Scientist: What surface does this nanobody cover on its target, a Planctomycetota nucleotidyltransferase family protein?

Colleague: Neighboring helices and an adjoining patch of loop and strand. All structures and binding effects here are computed estimates, untested by experiment.

Scientist: The target sequence is MELSQDFREWLACLNATKTDYVVVGGHALAHHGCPRFTGDIDVLVKPSAENAARVLEALRAFGFGSLDITIHDLDRVGRVIQLGFPPQRIDILTSIDGLTWDEASADPSMATMTDVTVPFISRAALIANKRATGRLKDLADVEALEGRSGRPS

The binder, numbered sequentially rather than by an antibody scheme, starts as QVQLQESGGGLVQAGGSLRLSCTASGRISNVVVMGWFRQAPGKEREFVATVRVYVDLTDYADSVKGRFTISRDNAKNTVYLQMNSLKPEDTAVYYCAAREGNGLSRKRRFGYWGQGTQVTVSS

Computed backbone of the complex, before any changes:
Amino acid sequence: MELSQDFREWLACLNATKTDYVVVGGHALAHHGCPRFTGDIDVLVKPSAENAARVLEALRAFGFGSLDITIHDLDRVGRVIQLGFPPQRIDILTSIDGLTWDEASADPSMATMTDVTVPFISRAALIANKRATGRLKDLADVEALEGRSGRPS
Amino acid sequence: QVQLQESGGGLVQAGGSLRLSCTASGRISNVVVMGWFRQAPGKEREFVATVRVYVDLTDYADSVKGRFTISRDNAKNTVYLQMNSLKPEDTAVYYCAAREGNGLSRKRRFGYWGQGTQVTVSS
Repeated sequence: MELSQDFREWLACLNATKTDYVVVGGHALAHHGCPRFTGDIDVLVKPSAENAARVLEALRAFGFGSLDITIHDLDRVGRVIQLGFPPQRIDILTSIDGLTWDEASADPSMATMTDVTVPFISRAALIANKRATGRLKDLADVEALEGRSGRPS
Repeated sequence: QVQLQESGGGLVQAGGSLRLSCTASGRISNVVVMGWFRQAPGKEREFVATVRVYVDLTDYADSVKGRFTISRDNAKNTVYLQMNSLKPEDTAVYYCAAREGNGLSRKRRFGYWGQGTQVTVSS
């Protein structure tokens, strides 16, 4: 599975600013062997003032610096920012269902995607997230993730 | 609304070095990438090197890796291309270019260009 050039540039900017993040959602599902069609890239960021400043620096470096986004939009759980025009968007999340940042970011699955190193949420954390969300499609994803590996992770 | 001025071109013997400069002026706060392209007579313009203005990320064409280095001085709004180990095939007009956005905001192309500076490498 490959990322678009715009998504690779976005993640490279996050890496360059030393932002604490993990990729979640559809791209993480694909990374763990259960591909879904997705036009968005979802990143979970650590919800702290220091990390929020790093996210804002990455947004500026990527070309979203004129937006009215502040530290307080990103320094606490429960925030979602979606940027871009269809068919491609980036989503920046400060929380996901069922896990704290520390739990979601433990033992990330690292991969190099063409020219960028990407921290993906672990398989086990992704399963926990999908179980907690609990929609029919999310429970189907859990079944696929568990059947795909055959073991806990 | 962004003006780019190149300097530093000239004639040099193979194996020699040149340093190109490009100074940006105008409404430069939204510029996120600057870089260099080149065009030899009868050929299409080709990518040489870029640098992001706000973070330390660079990119190079394979044909110049290890020989050329792009750098930036944000206090002077200037990018440099240090060209070492020059070869006759590096002969071209070198253009500075700048990009404001990204593909998610439908601003992927380089929208600002300098007039170009000639680099000639004699054998």

Each mutant carries swaps in the binder and is compared with the parent sequence, the best so far. How do lysine in place of Arg52, asparagine in place of Tyr54 and glycine in place of Ser105 rate for predicted affinity?

Colleague: Strongly negative, with no reliable pose. In the parent's CDR2, Arg52 forms a salt bridge with target Glu9 and hydrogen-bonds to the Ala61 backbone, while Tyr54 lies against target Arg60 and Ala61. Shorter side chains may not reach.

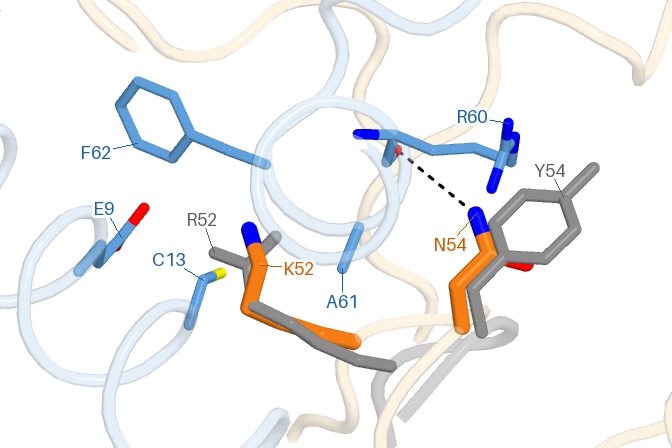
Lysine and asparagine in place of Arg52 and Tyr54 near target Glu9 and Arg60, with old side chains gray, new ones orange and target residues blue. Dashes in these pictures mark polar contacts in a single prediction; a bond that most other predictions lack is treated as absent in the text.

Scientist: Is binding preserved, improved or reduced with tryptophan in place of Arg52 and proline in place of Tyr54?

Colleague: Greatly reduced, by prediction, and the pose is uncertain. Tryptophan cannot form the salt bridge, while proline constrains the backbone and lacks tyrosine's hydrogen bond to target Arg60. Either could be responsible.

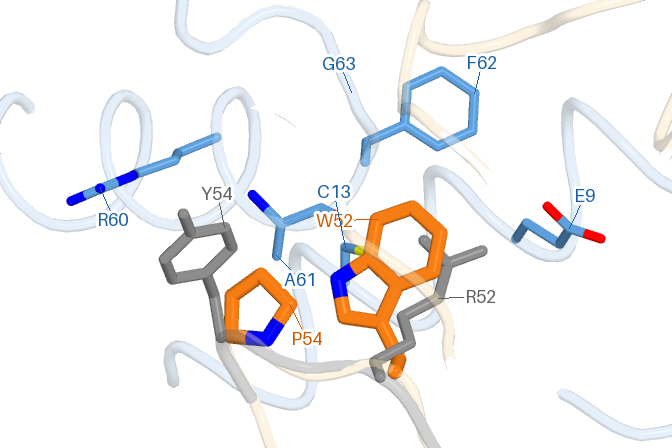
Tryptophan and proline in place of Arg52 and Tyr54, laid onto the parent's pose near target Glu9 and Arg60.

Scientist: Is the binder improved by glycine in place of both Arg52 and Tyr54?

Colleague: It appears not; predicted binding worsens sharply, without a dependable pose. Glycine leaves no side chain to cover either target helix and may loosen the loop.

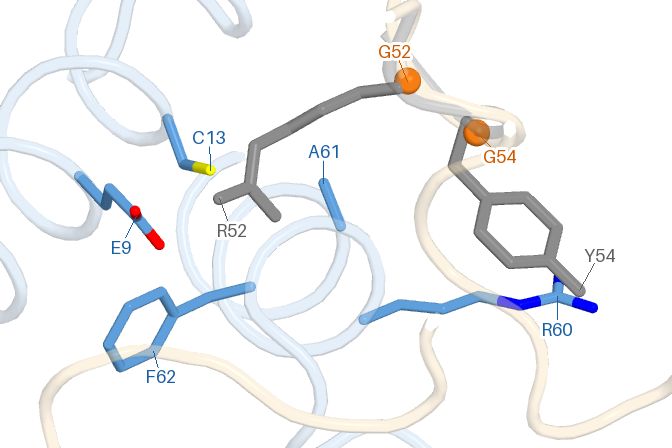
Glycines in place of Arg52 and Tyr54, laid onto the parent's pose near target Cys13 and Ala61.

Scientist: Does binding go down with asparagine in place of Arg52, serine in place of Val55 and leucine in place of Gly103?

Colleague: Yes, steeply in the model, which cannot place the binder confidently. Val55 covers target Ala16 and Ala61, a nonpolar spot that may not suit serine. Leucine could also crowd CDR3, where Gly103's backbone hydrogen-bonds to target Asp6.

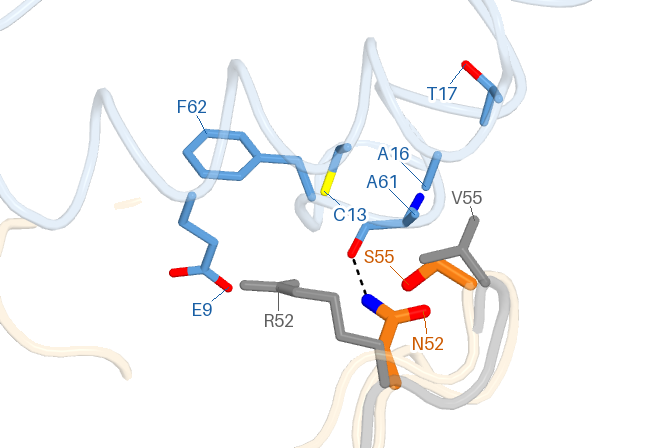
Asparagine and serine in place of Arg52 and Val55 near target Glu9, Ala16 and Ala61.

Scientist: Do asparagine in place of Glu100 and tyrosine in place of Leu104 damage the interface?

Colleague: Yes, predicted binding suffers badly and no convincing pose emerges. Glu100 only grazes the target, but Leu104 nestles among target Asp6, Phe62, Phe64, Gln88 and Ile90. Tyrosine may be too bulky there.

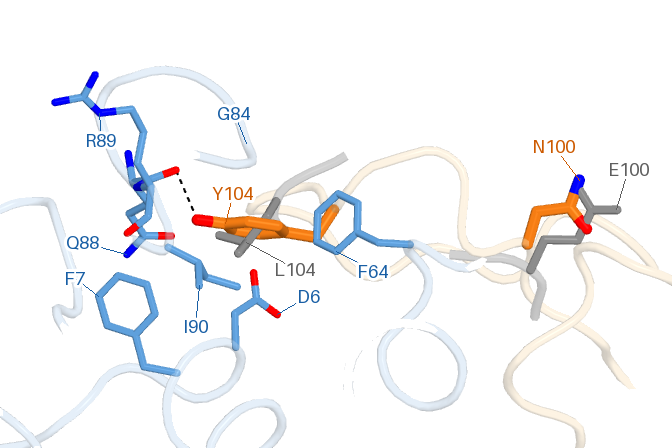
Asparagine and tyrosine in place of Glu100 and Leu104 near target Phe64 and Ile90.

Scientist: Rate lysine in place of Arg99 with phenylalanine in place of Leu104.

Colleague: Very negative, the prediction says, again without a trustworthy pose. A ring may fit Leu104's hollow poorly even without a hydroxyl, though lysine could also weaken Arg99's salt bridge to target Glu9.

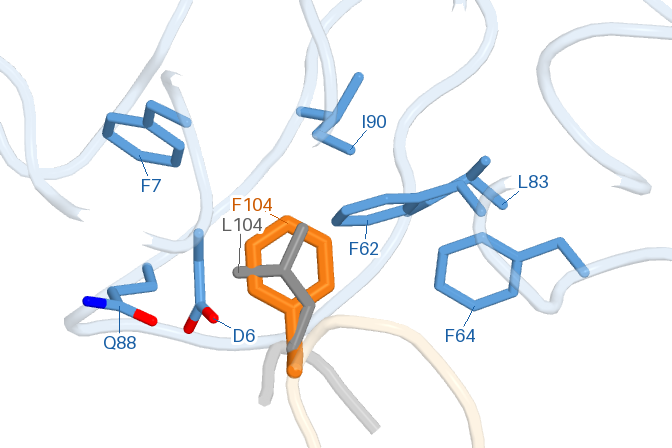
Phenylalanine in place of Leu104 near target Phe62, Phe64 and Ile90.

Scientist: What happens to binding with phenylalanine in place of Ser105 and glutamate in place of Arg109?

Colleague: It is predicted to improve, making this the parent sequence. Serine only brushes target Phe64 and Phe85, whereas the new ring rests against them, plausibly burying nonpolar surface. Binder Arg108 gains a hydrogen bond to target Gln5, and Gly103 loses its bond to Asp6. Position 109 has no steady contact either way, but may still contribute.

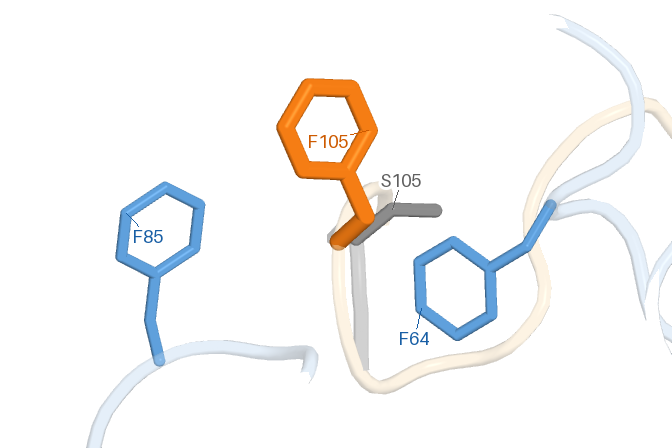
Phenylalanine in place of Ser105 beside target Phe64 and Phe85.

Scientist: Is the binder improved by aspartate in place of Arg52, leucine in place of Val55 and glycine in place of Phe105?

Colleague: It appears not; modeled binding is far worse and the pose unresolved. Aspartate would bring like charge toward target Glu9, leucine may crowd Ala16, and glycine removes the aromatic packing.

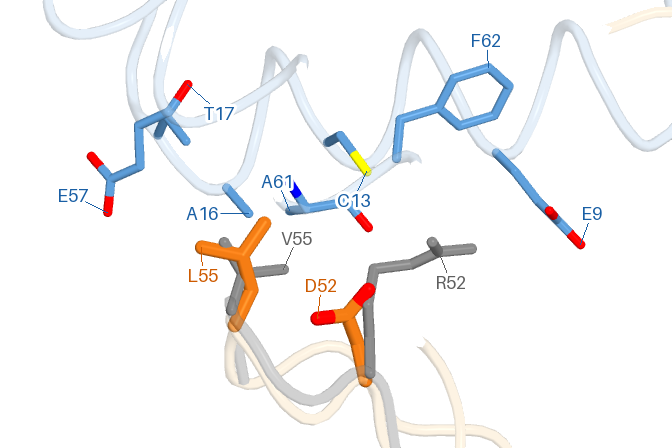
Aspartate and leucine in place of Arg52 and Val55 near target Glu9 and Ala16.

Scientist: Does binding drop with leucine in place of Val32 and serine in place of Arg108?

Colleague: Yes, a large drop is predicted, with no settled pose. Serine cannot reproduce Arg108's salt bridges to target Asp6 and Glu9. Val32, in CDR1, skims the target from Arg60 to Gly63, where leucine may lack room.

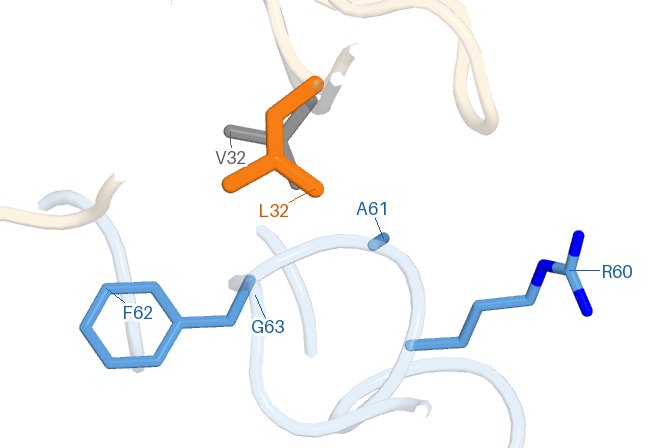
Leucine in place of Val32 near target Ala61 and Gly63.

Scientist: Is the interface harmed by leucine in place of Arg52, valine in place of Leu57 and aspartate in place of Phe105?

Colleague: Yes, binding likely suffers. Leu52 touches target Glu9 but gives up the salt bridge, Cys13 and Ala61. Val57 keeps target Ala12 but loses Ala16, and Asp105 sets a charge against the target's phenylalanines. Reduced nonpolar coverage may explain the decline.

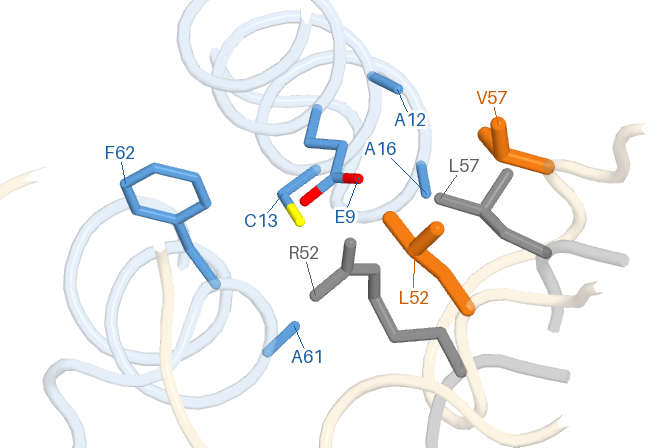
Leucine and valine in place of Arg52 and Leu57 near target Glu9, Ala12 and Ala16.

Scientist: How would you rate aspartate in place of Ser29, tryptophan in place of Arg52 and serine in place of Phe105?

Colleague: Positive for predicted affinity, so this becomes the parent sequence. Trp52 spans target Glu9, Cys13 and Ala61, its broad ring perhaps compensating for arginine's lost polar bonds. Ser105 makes only glancing contact, and position 29 has no steady partner before or after. Binder Val32 now meets target Ala61, Arg106 meets Phe85, and Gly103 regains Asp6. No swap earns sole credit, but proline now looks the likelier problem in the earlier tryptophan mutant.

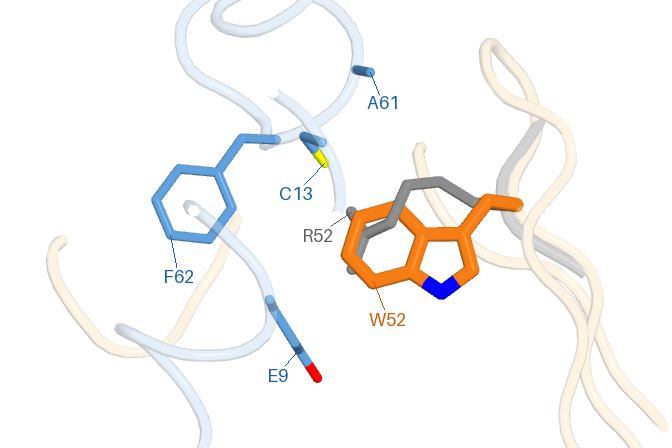
Tryptophan in place of Arg52 near target Glu9, Cys13 and Ala61.

Scientist: Is binding preserved, improved or reduced with lysine in place of Tyr54 and asparagine in place of Leu104?

Colleague: Much reduced in the prediction. Lys54 keeps target Ala61 but loses the like-charged Arg60. Polar Asn104 touches only target Phe85, abandoning leucine's hollow and its backbone hydrogen bond. Binder Asn102 also loses its bond to the target's Phe62 backbone, suggesting that CDR3 shifts.

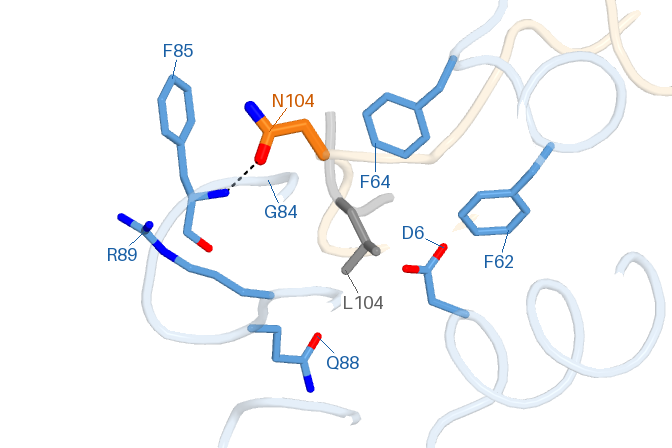
Asparagine in place of Leu104 near target Phe62, Phe64 and Phe85.

Scientist: Is the binder improved by serine in place of Asn30, arginine in place of Trp52 and serine in place of Tyr54?

Colleague: It appears not; predicted binding worsens. Arginine restores the salt bridge to target Glu9, but Ser54 hardly reaches Arg60 or Ala61, and position 30 loses a faint touch on target Ser66. Losing both rings may outweigh the regained charge pair.

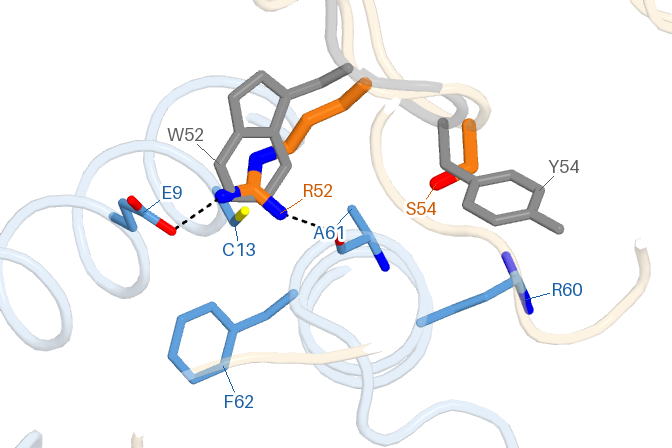
Arginine and serine in place of Trp52 and Tyr54 near target Glu9, Arg60 and Ala61.

Scientist: Does binding fall with isoleucine in place of Val33, proline in place of Tyr54 and serine in place of Asn102?

Colleague: Yes, heavily by computed estimate, and the pose is doubtful. Val33 has no regular target contact, but proline removes Tyr54's ring, and serine may be too short for Asn102's hydrogen bond to target Phe62.

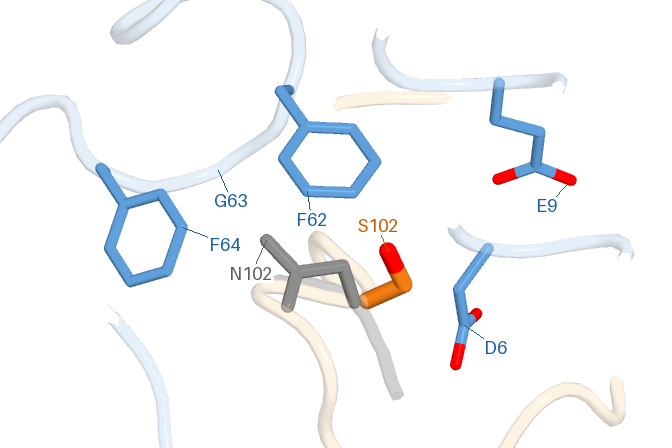
Serine in place of Asn102 near target Phe62 and Phe64.

Scientist: Do isoleucine in place of Asn30, threonine in place of Gly101 and lysine in place of Gly103 damage the interface?

Colleague: Yes, binding likely suffers greatly. Thr101 gains a hydrogen bond to the target's Gly63 backbone, but Lys103 loses Asp6, Asn102 loses its bond to Phe62, and Ile30 has no lasting contact. The loop may need its glycines to keep its shape.

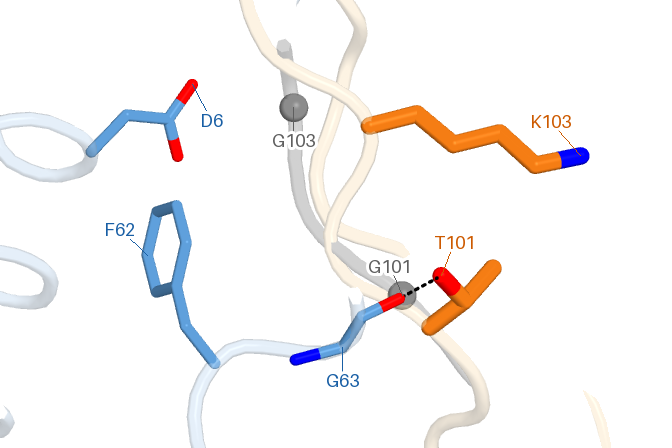
Threonine and lysine in place of Gly101 and Gly103 near target Asp6 and Gly63.

Scientist: Rate phenylalanine in place of Leu57 with asparagine in place of Gly101.

Colleague: Strongly negative, most likely. Phe57 keeps target Ala12 but loses Ala16, and Asn101 loses glycine's light contact. Binder Arg106 leaves target Phe85, while binder Asp59 approaches target Asp115, possibly adding repulsion.

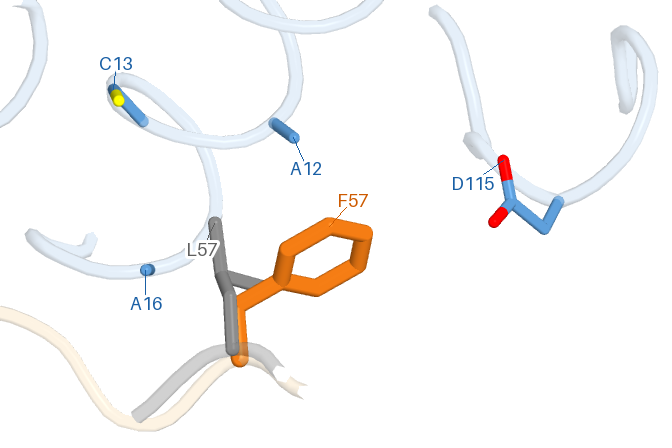
Phenylalanine in place of Leu57 near target Ala12, Ala16 and Asp115.

Scientist: Which design comes out best?

Colleague: The one with aspartate in place of Ser29, tryptophan in place of Arg52 and glutamate in place of Arg109. Its predicted binding is far better than the starting design's, with a confidently modeled interface: QVQLQESGGGLVQAGGSLRLSCTASGRIDNVVVMGWFRQAPGKEREFVATVWVYVDLTDYADSVKGRFTISRDNAKNTVYLQMNSLKPEDTAVYYCAAREGNGLSRKREFGYWGQGTQVTVSS

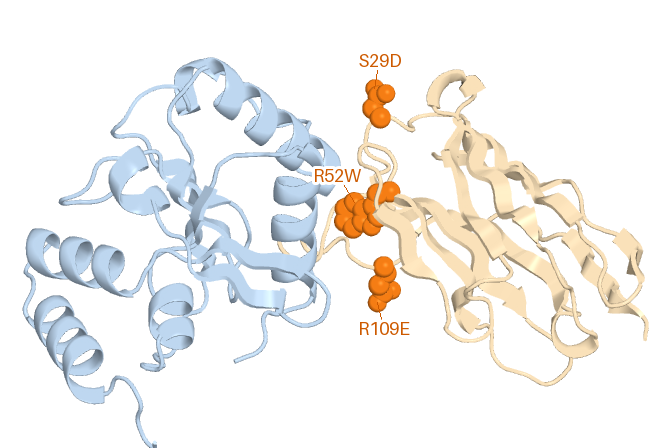
The final complex, target pale blue and binder pale orange, with side chains that differ from the start as orange spheres.

Scientist: What does this target want from a binder?

Colleague: In CDR2, the predictions favor broad coverage of the target's helices: tryptophan at 52, tyrosine at 54 against Arg60, and the aliphatic Val55 and Leu57 over the alanines. In CDR3, they favor leucine at 104 in the largely nonpolar hollow, Asn102 bonding to the target backbone, glycines at 101 and 103, and Arg99 and Arg108 facing target Glu9 and Asp6. Position 105 accepts serine or phenylalanine.

They disfavor small or acidic residues at 52, replacing Tyr54, aromatic or polar residues at 104, and resizing Leu57. Every mutant combines swaps, so each preference is an inference.